The target was the bacterial ribosome maturation factor RimM: MAESAGGLLWAGKIVAPHGLKGGLKVRTSPDRFPLLENCRRLVLRHADGRLDPRQVMLAAAGKKGFFLRLRDVEEIDEAEKLCGCDILIDPAEIPEDPRDDRYPFKLIGLSVVDGRLGDLGTVEDFFTTAAHGILVVEGRFGEVLIPAIGRFLTEIDRERGIIVADLPEGLVATE

The starting nanobody, numbered sequentially rather than by an antibody scheme, was: QVQLQESGGGLVQPGGSLRLSCAASGTDRPILAMGWYRQAPGKERELVASIFSDDYTEYAESVEGRFTISRDNVKNTLYLQMNSLKPEDTAMYYCRDDRRKSWGQGTQVTVSS

Modelled complex:
Amino acid sequence: MAESAGGLLWAGKIVAPHGLKGGLKVRTSPDRFPLLENCRRLVLRHADGRLDPRQVMLAAAGKKGFFLRLRDVEEIDEAEKLCGCDILIDPAEIPEDPRDDRYPFKLIGLSVVDGRLGDLGTVEDFFTTAAHGILVVEGRFGEVLIPAIGRFLTEIDRERGIIVADLPEGLVATE
Amino acid sequence: QVQLQESGGGLVQPGGSLRLSCAASGTDRPILAMGWYRQAPGKERELVASIFSDDYTEYAESVEGRFTISRDNVKNTLYLQMNSLKPEDTAMYYCRDDRRKSWGQGTQVTVSS
């Protein structure tokens, strides 16, 4: 259901109005909070596939979910028309700082090459555990789950579109 | 939907051992990222051990050398072998499918003389 499209990253879905002045309630997972909390611009994808760029006026996690205010969405009637839209984020909005919580999402689409096993495939997704982030890589070994830590990901070359890996035994099933 | 059921908890003396099991059902695909977590009374739930893909494992510093996570992909069952147990290990232990964020119901481990 949640899908990236055209180089854009899926960050959530608008599910309900919040309040009377155009607030929006967003359904998403905690893994996406850094994308939403720190974005200044986003793209709504409507049910018919239309892409609808918007400016973010307020983004906040609350006790009852995640909430947005968008420029030019100022009344409940306008908010209701946006329910059902997917929220997409342009990776260009993400800083190049590896310490930024959003940085792993820049790695989606890159190829991963391990020193011993060669090409492992392409980064298709990212999620977190309590310990660290995990890259989901799909390729000739099937799905490989790689901790997104410096010991394993030794070089990231965004110009060549590759990540150089040095993976321990047991991370990739070779049989 | 994946369902997880822990077992093997109980009361044990300091220095003793227990083996926890977590049976997974509701999927015919291997669960490639799983972990054991624990929550002591009045404390936050914390990661104890993780296992990824084939047999890559990670441990919390407090249990390294004493606990061993493993799994049987045929039975779709996750294990936690706990040796040299200490009173500080007393907690409710949960297994989790870390990618899908699905929790088991928990099994109580109590280490007391």

All structures and outcomes here were computed, and no affinity was measured.

The L32F+Y56D+E58S variant was predicted to interact far more weakly than the parent sequence, and had no reliable pose. In the parent, the binder's L32 lay against target E143 and L145, E58 hydrogen-bonded to H132, and Y56 bonded to R151 while resting on F152, P168 and L171. Aspartate suits that nonpolar patch poorly, though any of the mutations could have been responsible.

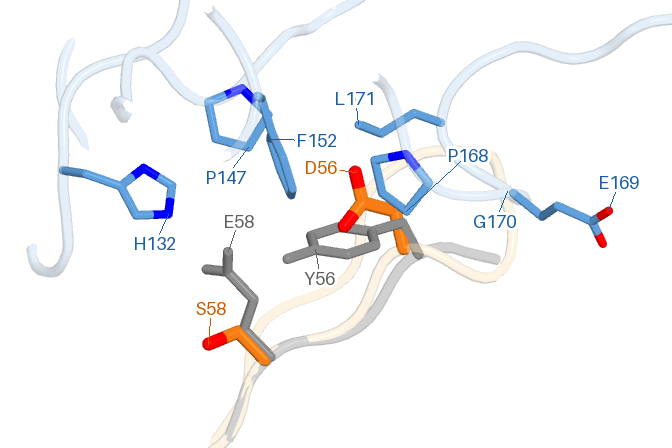
Y56D+E58S overlaid on the earlier pose near target H132, F152 and L171, with old side chains gray, new ones orange and target residues blue. These views use one predicted model apiece and draw its polar contacts as dashes; some don't hold up in repeat predictions, and the text doesn't count them.

For predicted binding, F52Y+D98E+R99K was beneficial. In the binder's CDR2, Y52 kept phenylalanine's contacts with target H132 and I134 and added T129 and P147. In CDR3, E98 stayed on T129, while K99 lost V136 but kept F127 and the E143 salt bridge. Framework Y37 also reached target A130. Broader packing may explain the gain, and this variant became the parent sequence.

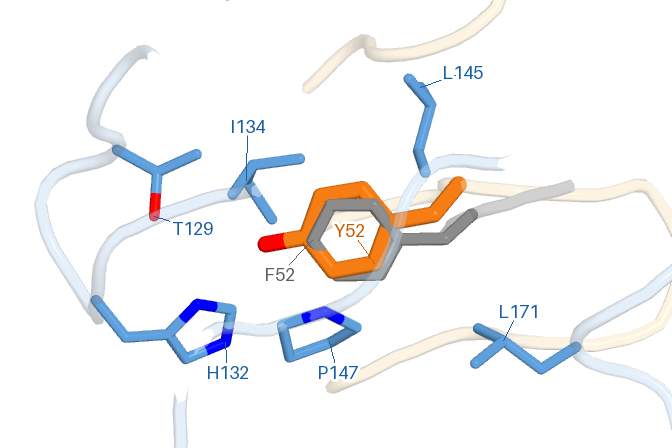
F52Y beside target T129, H132, I134 and P147.

The modelled grip of the K101Y variant loosened sharply, leaving no dependable pose. The binder's K101 had formed a salt bridge with target D31 and a hydrogen bond to the T128 backbone. Tyrosine lacks the positive charge, and this parent apparently could not compensate.

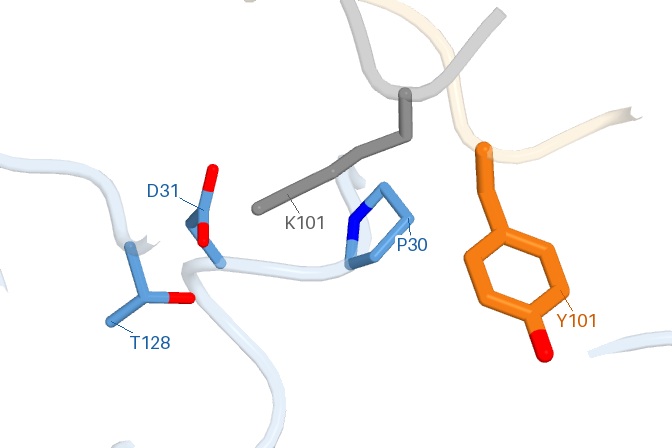
K101Y overlaid on the earlier pose near target D31 and T128.

Compared with the parent sequence, S53A+D55Y+K99G was predicted to bind worse. The binder's A53 lost serine's hydrogen bond to the target G170 backbone, and G99 gave up F127 and the E143 salt bridge. The nanobody adopted a different pose, with Y55 leaving G170 for target G6, G7 and D90, perhaps because the original site had lost too much support.

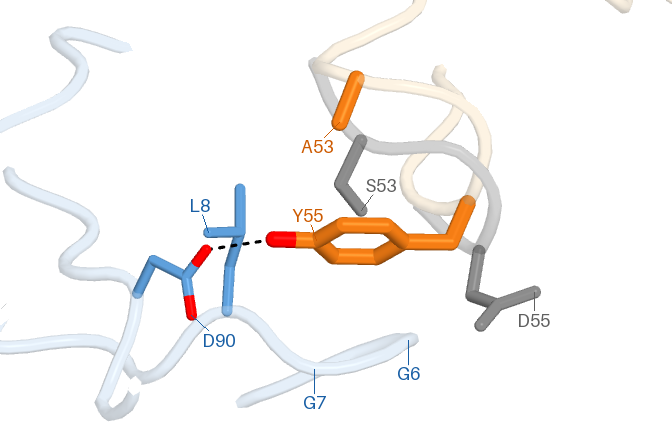
D55Y+S53A near target G6, G7 and D90, with the old binder overlaid on the new pose.

With A33S+D55S+K101R in place, predicted engagement of the target was far poorer, and the pose was uncertain. The binder's A33 had touched target F127, and D55 had touched G170. Serine made position 33 more polar, while arginine kept the charge at 101 but changed its geometry. Their effects could not be separated.

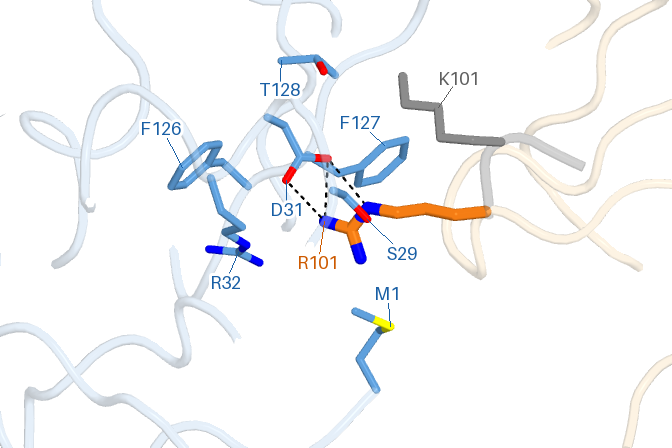
K101R near target D31 and T128.

Next came E58W+E98N+K101Q, which greatly diminished predicted binding and yielded no trustworthy pose. It replaced the binder's partners for target H132, T129 and D31 at once. Tryptophan could not accept a hydrogen bond as glutamate could, and glutamine could not form a salt bridge, so several losses may have combined.

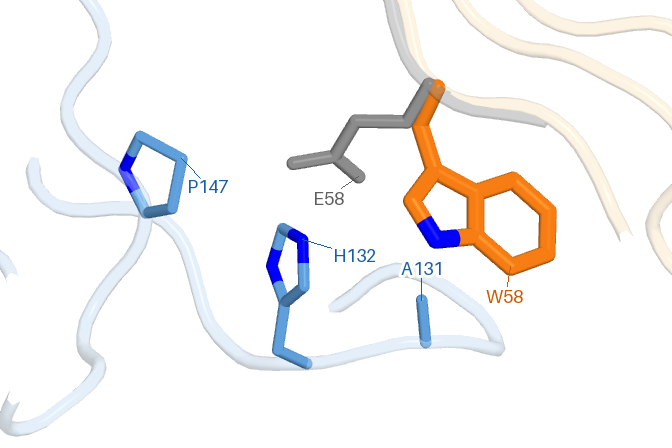
E58W overlaid on the earlier pose near target A131 and H132.

The interaction made by the Y56S+E58D+E98S variant lost much of its computed strength, with no convincing pose. All three binder side chains became shorter, plausibly uncovering target F152, P168 and L171 and falling short of H132 and T129.

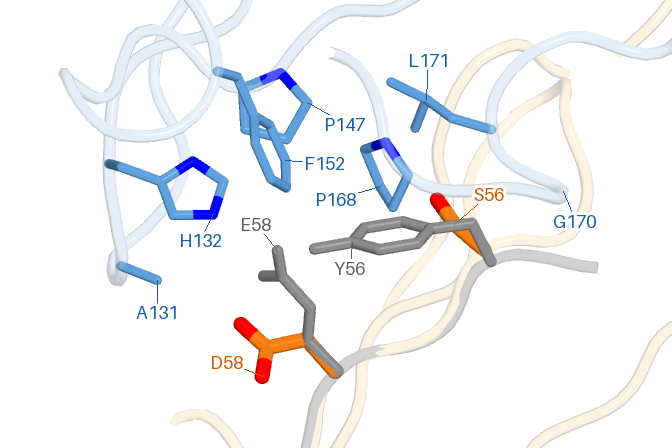
Y56S+E58D overlaid on the earlier pose near target H132, F152, P168 and L171.

As far as modelled binding went, L32E+Y52F+D55E was detrimental. The binder's E32 still touched target L145 but brought a negative charge close to E143, a likely source of repulsion. F52 traded T129 for L171, E55 only grazed G170, and framework L47 lost target A130.

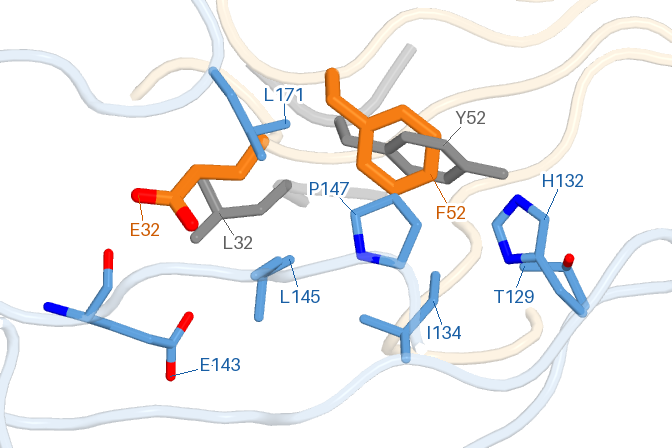
Y52F+L32E near target H132, I134, E143 and L145.

The predicted hold of the L32E+E98M+K99N variant slackened greatly, and no pose was credible. It added an acid where the binder faced target E143 and removed the lysine that paired with that residue, probably a poor combination. The effect of methionine at the T129 contact was unresolved.

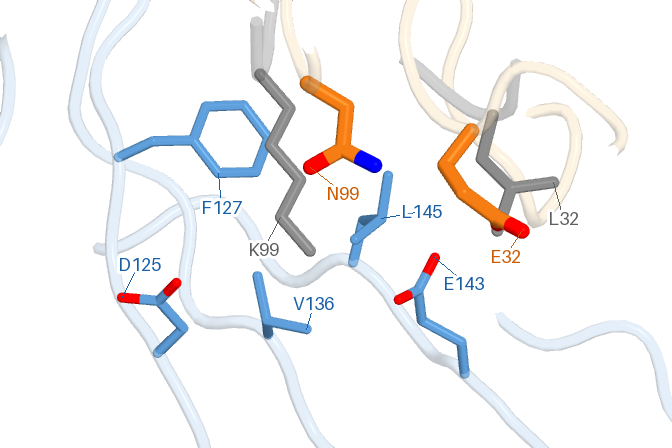
K99N+L32E overlaid on the earlier pose near target F127, E143 and L145.

S53G was predicted to bind better than the parent sequence and replaced it. Glycine gave up serine's hydrogen bond to target G170 and only brushed that loop. However, the binder's D54 now lay against G170, D55 bonded to it backbone to backbone, and K99 added packing on E143. Removing the side chain may have let CDR2 settle more snugly.

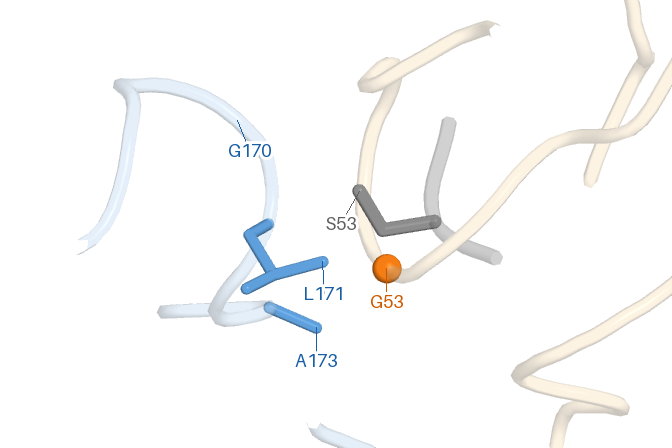
S53G beside target G170, L171 and A173.

With L32P+G53S+K101L, the target was engaged far less well in the prediction, and the pose was unreliable. Proline replaced the binder's leucine on target E143 and L145, the beneficial glycine was reversed, and L101 offered D31 neither a charge nor a side-chain hydrogen bond.

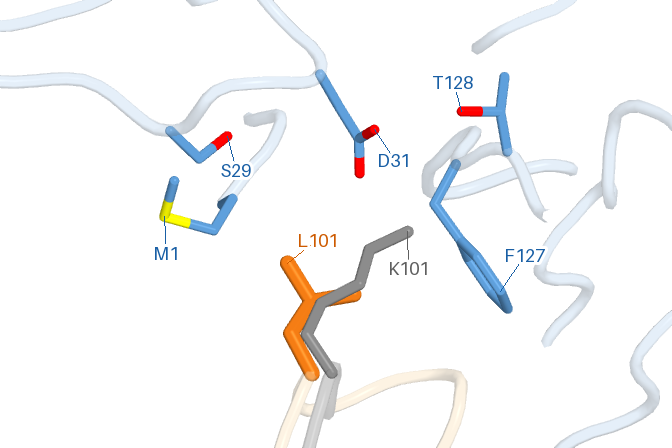
K101L near target D31 and T128.

When Y52D+D55R+Y56D was examined, predicted binding fell steeply and no pose was well supported. The binder's two tyrosines had covered target H132, I134, P147, F152, P168 and L171. Small, charged aspartates would be costly to bury on this mostly nonpolar surface. What arginine did near G170 was unclear.

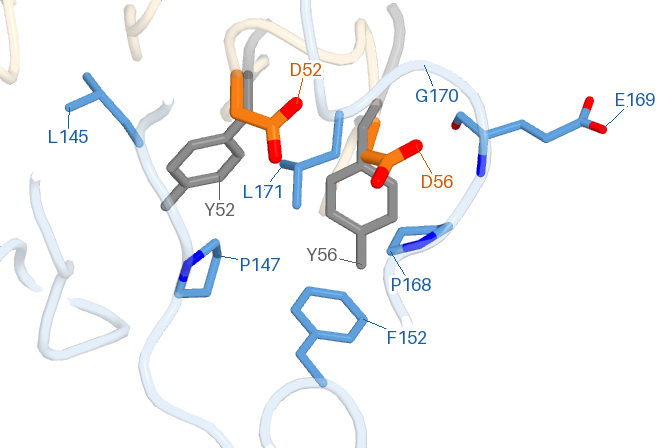
Y56D+Y52D overlaid on the earlier pose near target P147, F152, P168 and L171.

The Y56N+E98D+K101R variant made a much weaker predicted interaction, without a dependable pose. The mutations at the binder's contacts with target T129 and D31 preserved charge, whereas N56 removed the ring from F152, P168 and L171. That loss was a plausible cause, although K101R had also appeared in an earlier weak variant.

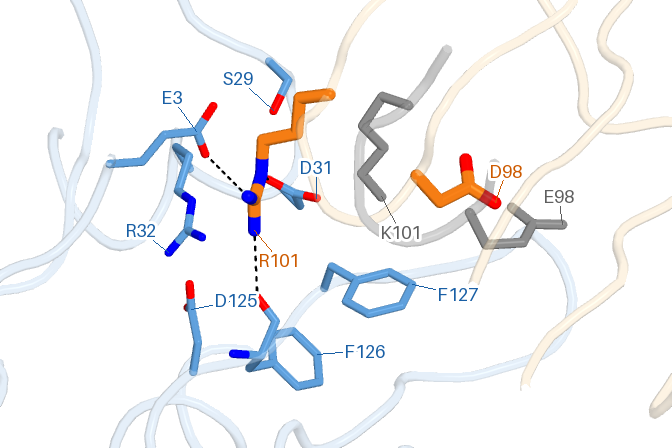
K101R+E98D near target D31, D125 and F127.

For computed binding, D55S was neutral, and the parent sequence was retained. Both binder residues bonded to target G170 backbone to backbone, which probably made the acidic side chain dispensable.

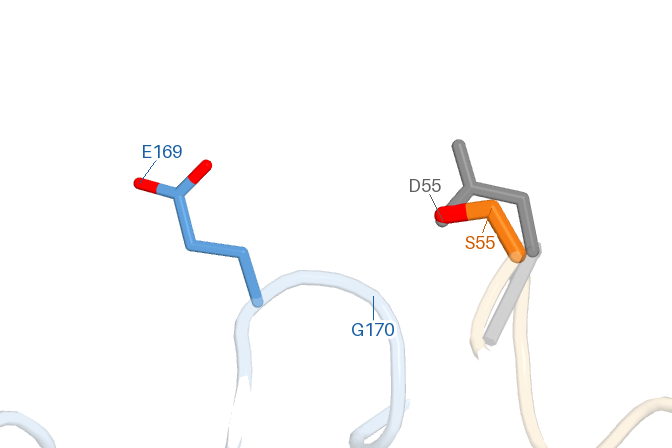
D55S beside target E169 and G170.

The predicted grip of the K99R variant neither tightened nor loosened appreciably, so lysine stayed. The binder's arginine kept target F127 and the E143 salt bridge and also reached V136 and L145. The shared positive charge seemed to matter more than the extra reach.

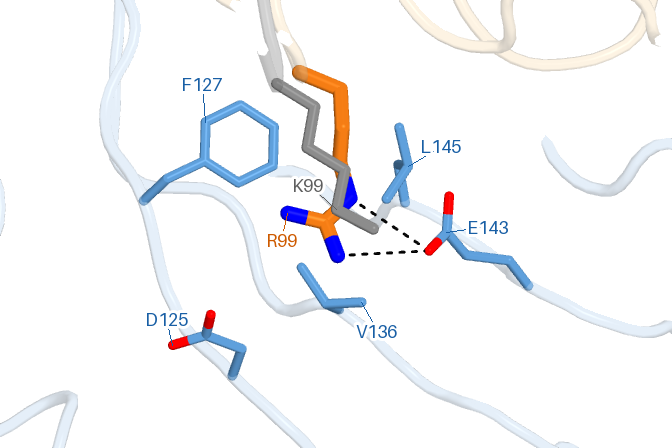
K99R among target F127, V136, E143 and L145.

Against the parent sequence, Y52I+D54P+D55G was about equivalent in predicted binding and was not carried forward. The binder's I52 kept target L171 and gained L145 but lost H132, I134 and P147. P54 exchanged a backbone bond to G170 for packing along L171, V172 and A173. G55 kept its G170 bond and Y56 gained one, while K99 lost packing on E143. Gains and losses apparently balanced.

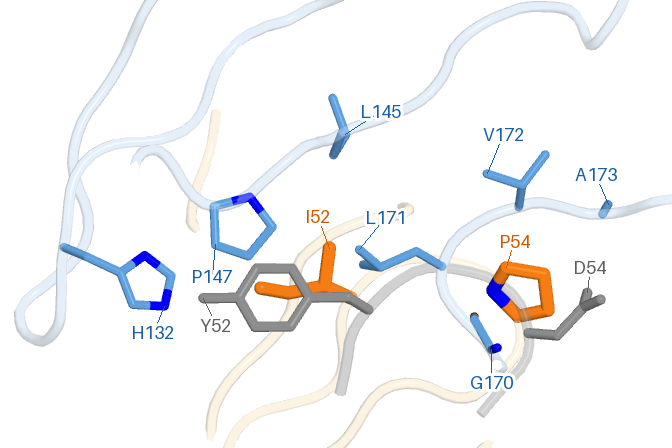
Y52I+D54P near target L145, L171, V172 and A173.

With D54P+D55S+K99R in place, modelled engagement was about as good as before, and the parent sequence stood. The binder's P54 again lay along target L171, V172 and A173, S55 and Y56 bonded to the G170 backbone, and R99 paired with E143. Proline has no backbone NH to donate, but its neighbours seemed to make up for that.

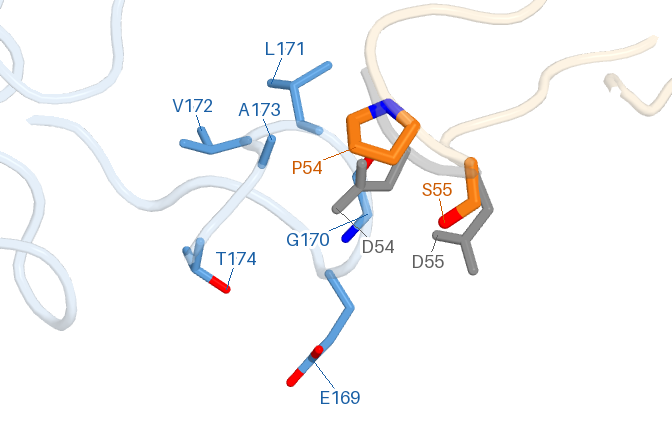
D54P+D55S beside target G170, L171, V172 and A173.

Here A33L+D55S+K101Y was examined, and it enhanced predicted binding, becoming the parent sequence. In the binder's CDR1, A33 had merely grazed target L145, whereas L33 packed against F127 and I134, a contact Y52 now lost. S55 kept the G170 backbone bond. Y101 replaced the D31 salt bridge with a hydrogen bond and lost T128. Since D55S alone had been neutral and K101Y alone very harmful in an earlier parent, L33's hydrophobic packing was a plausible source of the gain. It was never tested alone, however, and the parent had also acquired G53.

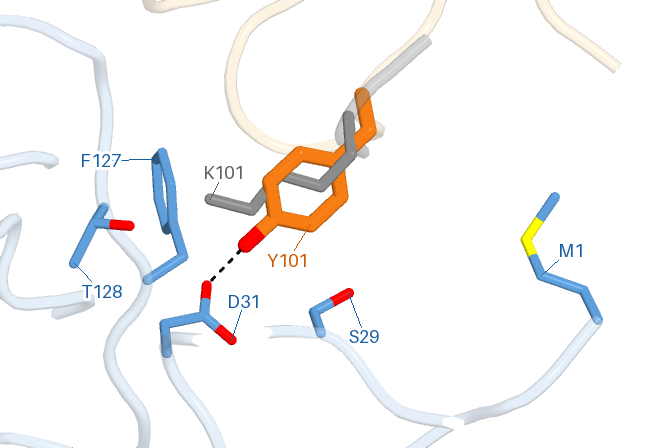
K101Y near target D31 and T128.

The best design carried A33L+F52Y+S53G+D55S+D98E+R99K+K101Y and was predicted to bind far better than the start, with a confidently modelled interface: QVQLQESGGGLVQPGGSLRLSCAASGTDRPILLMGWYRQAPGKERELVASIYGDSYTEYAESVEGRFTISRDNVKNTLYLQMNSLKPEDTAMYYCRDEKRYSWGQGTQVTVSS

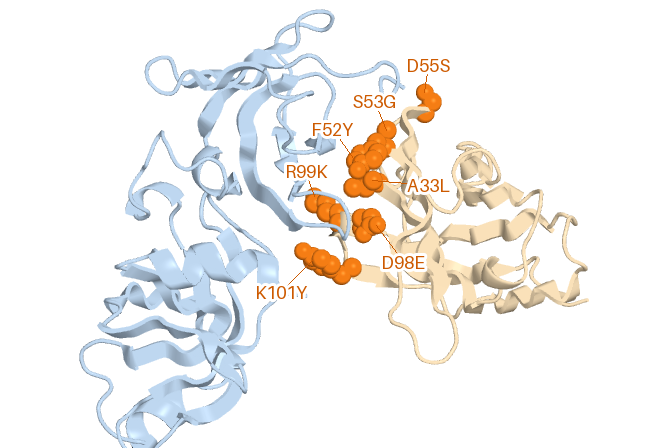
The final complex, with the target pale blue, the binder pale orange and side chains differing from the start as orange spheres.

Overall, the predictions favored nonpolar cover for the target's hydrophobic surface: binder L32 on L145, L33 on F127 and I134, tyrosine or possibly isoleucine at 52, and Y56 on F152, P168 and L171. Framework Y37 and L47 covered target A130. Along the target's G170 loop they favored glycine at binder position 53 and backbone hydrogen bonds, tolerating proline at 54 and serine or glycine at 55.

The preferred polar contacts were lysine or arginine at binder position 99 for target E143, E58 for H132, and E98 against T129. Target D31 was served by K101, or by Y101 in the final combination only. The predictions argued against an acid at binder position 32, small polar residues at 52 or 56, and loss of the positive charge at 99, although each of these was seen only alongside other mutations.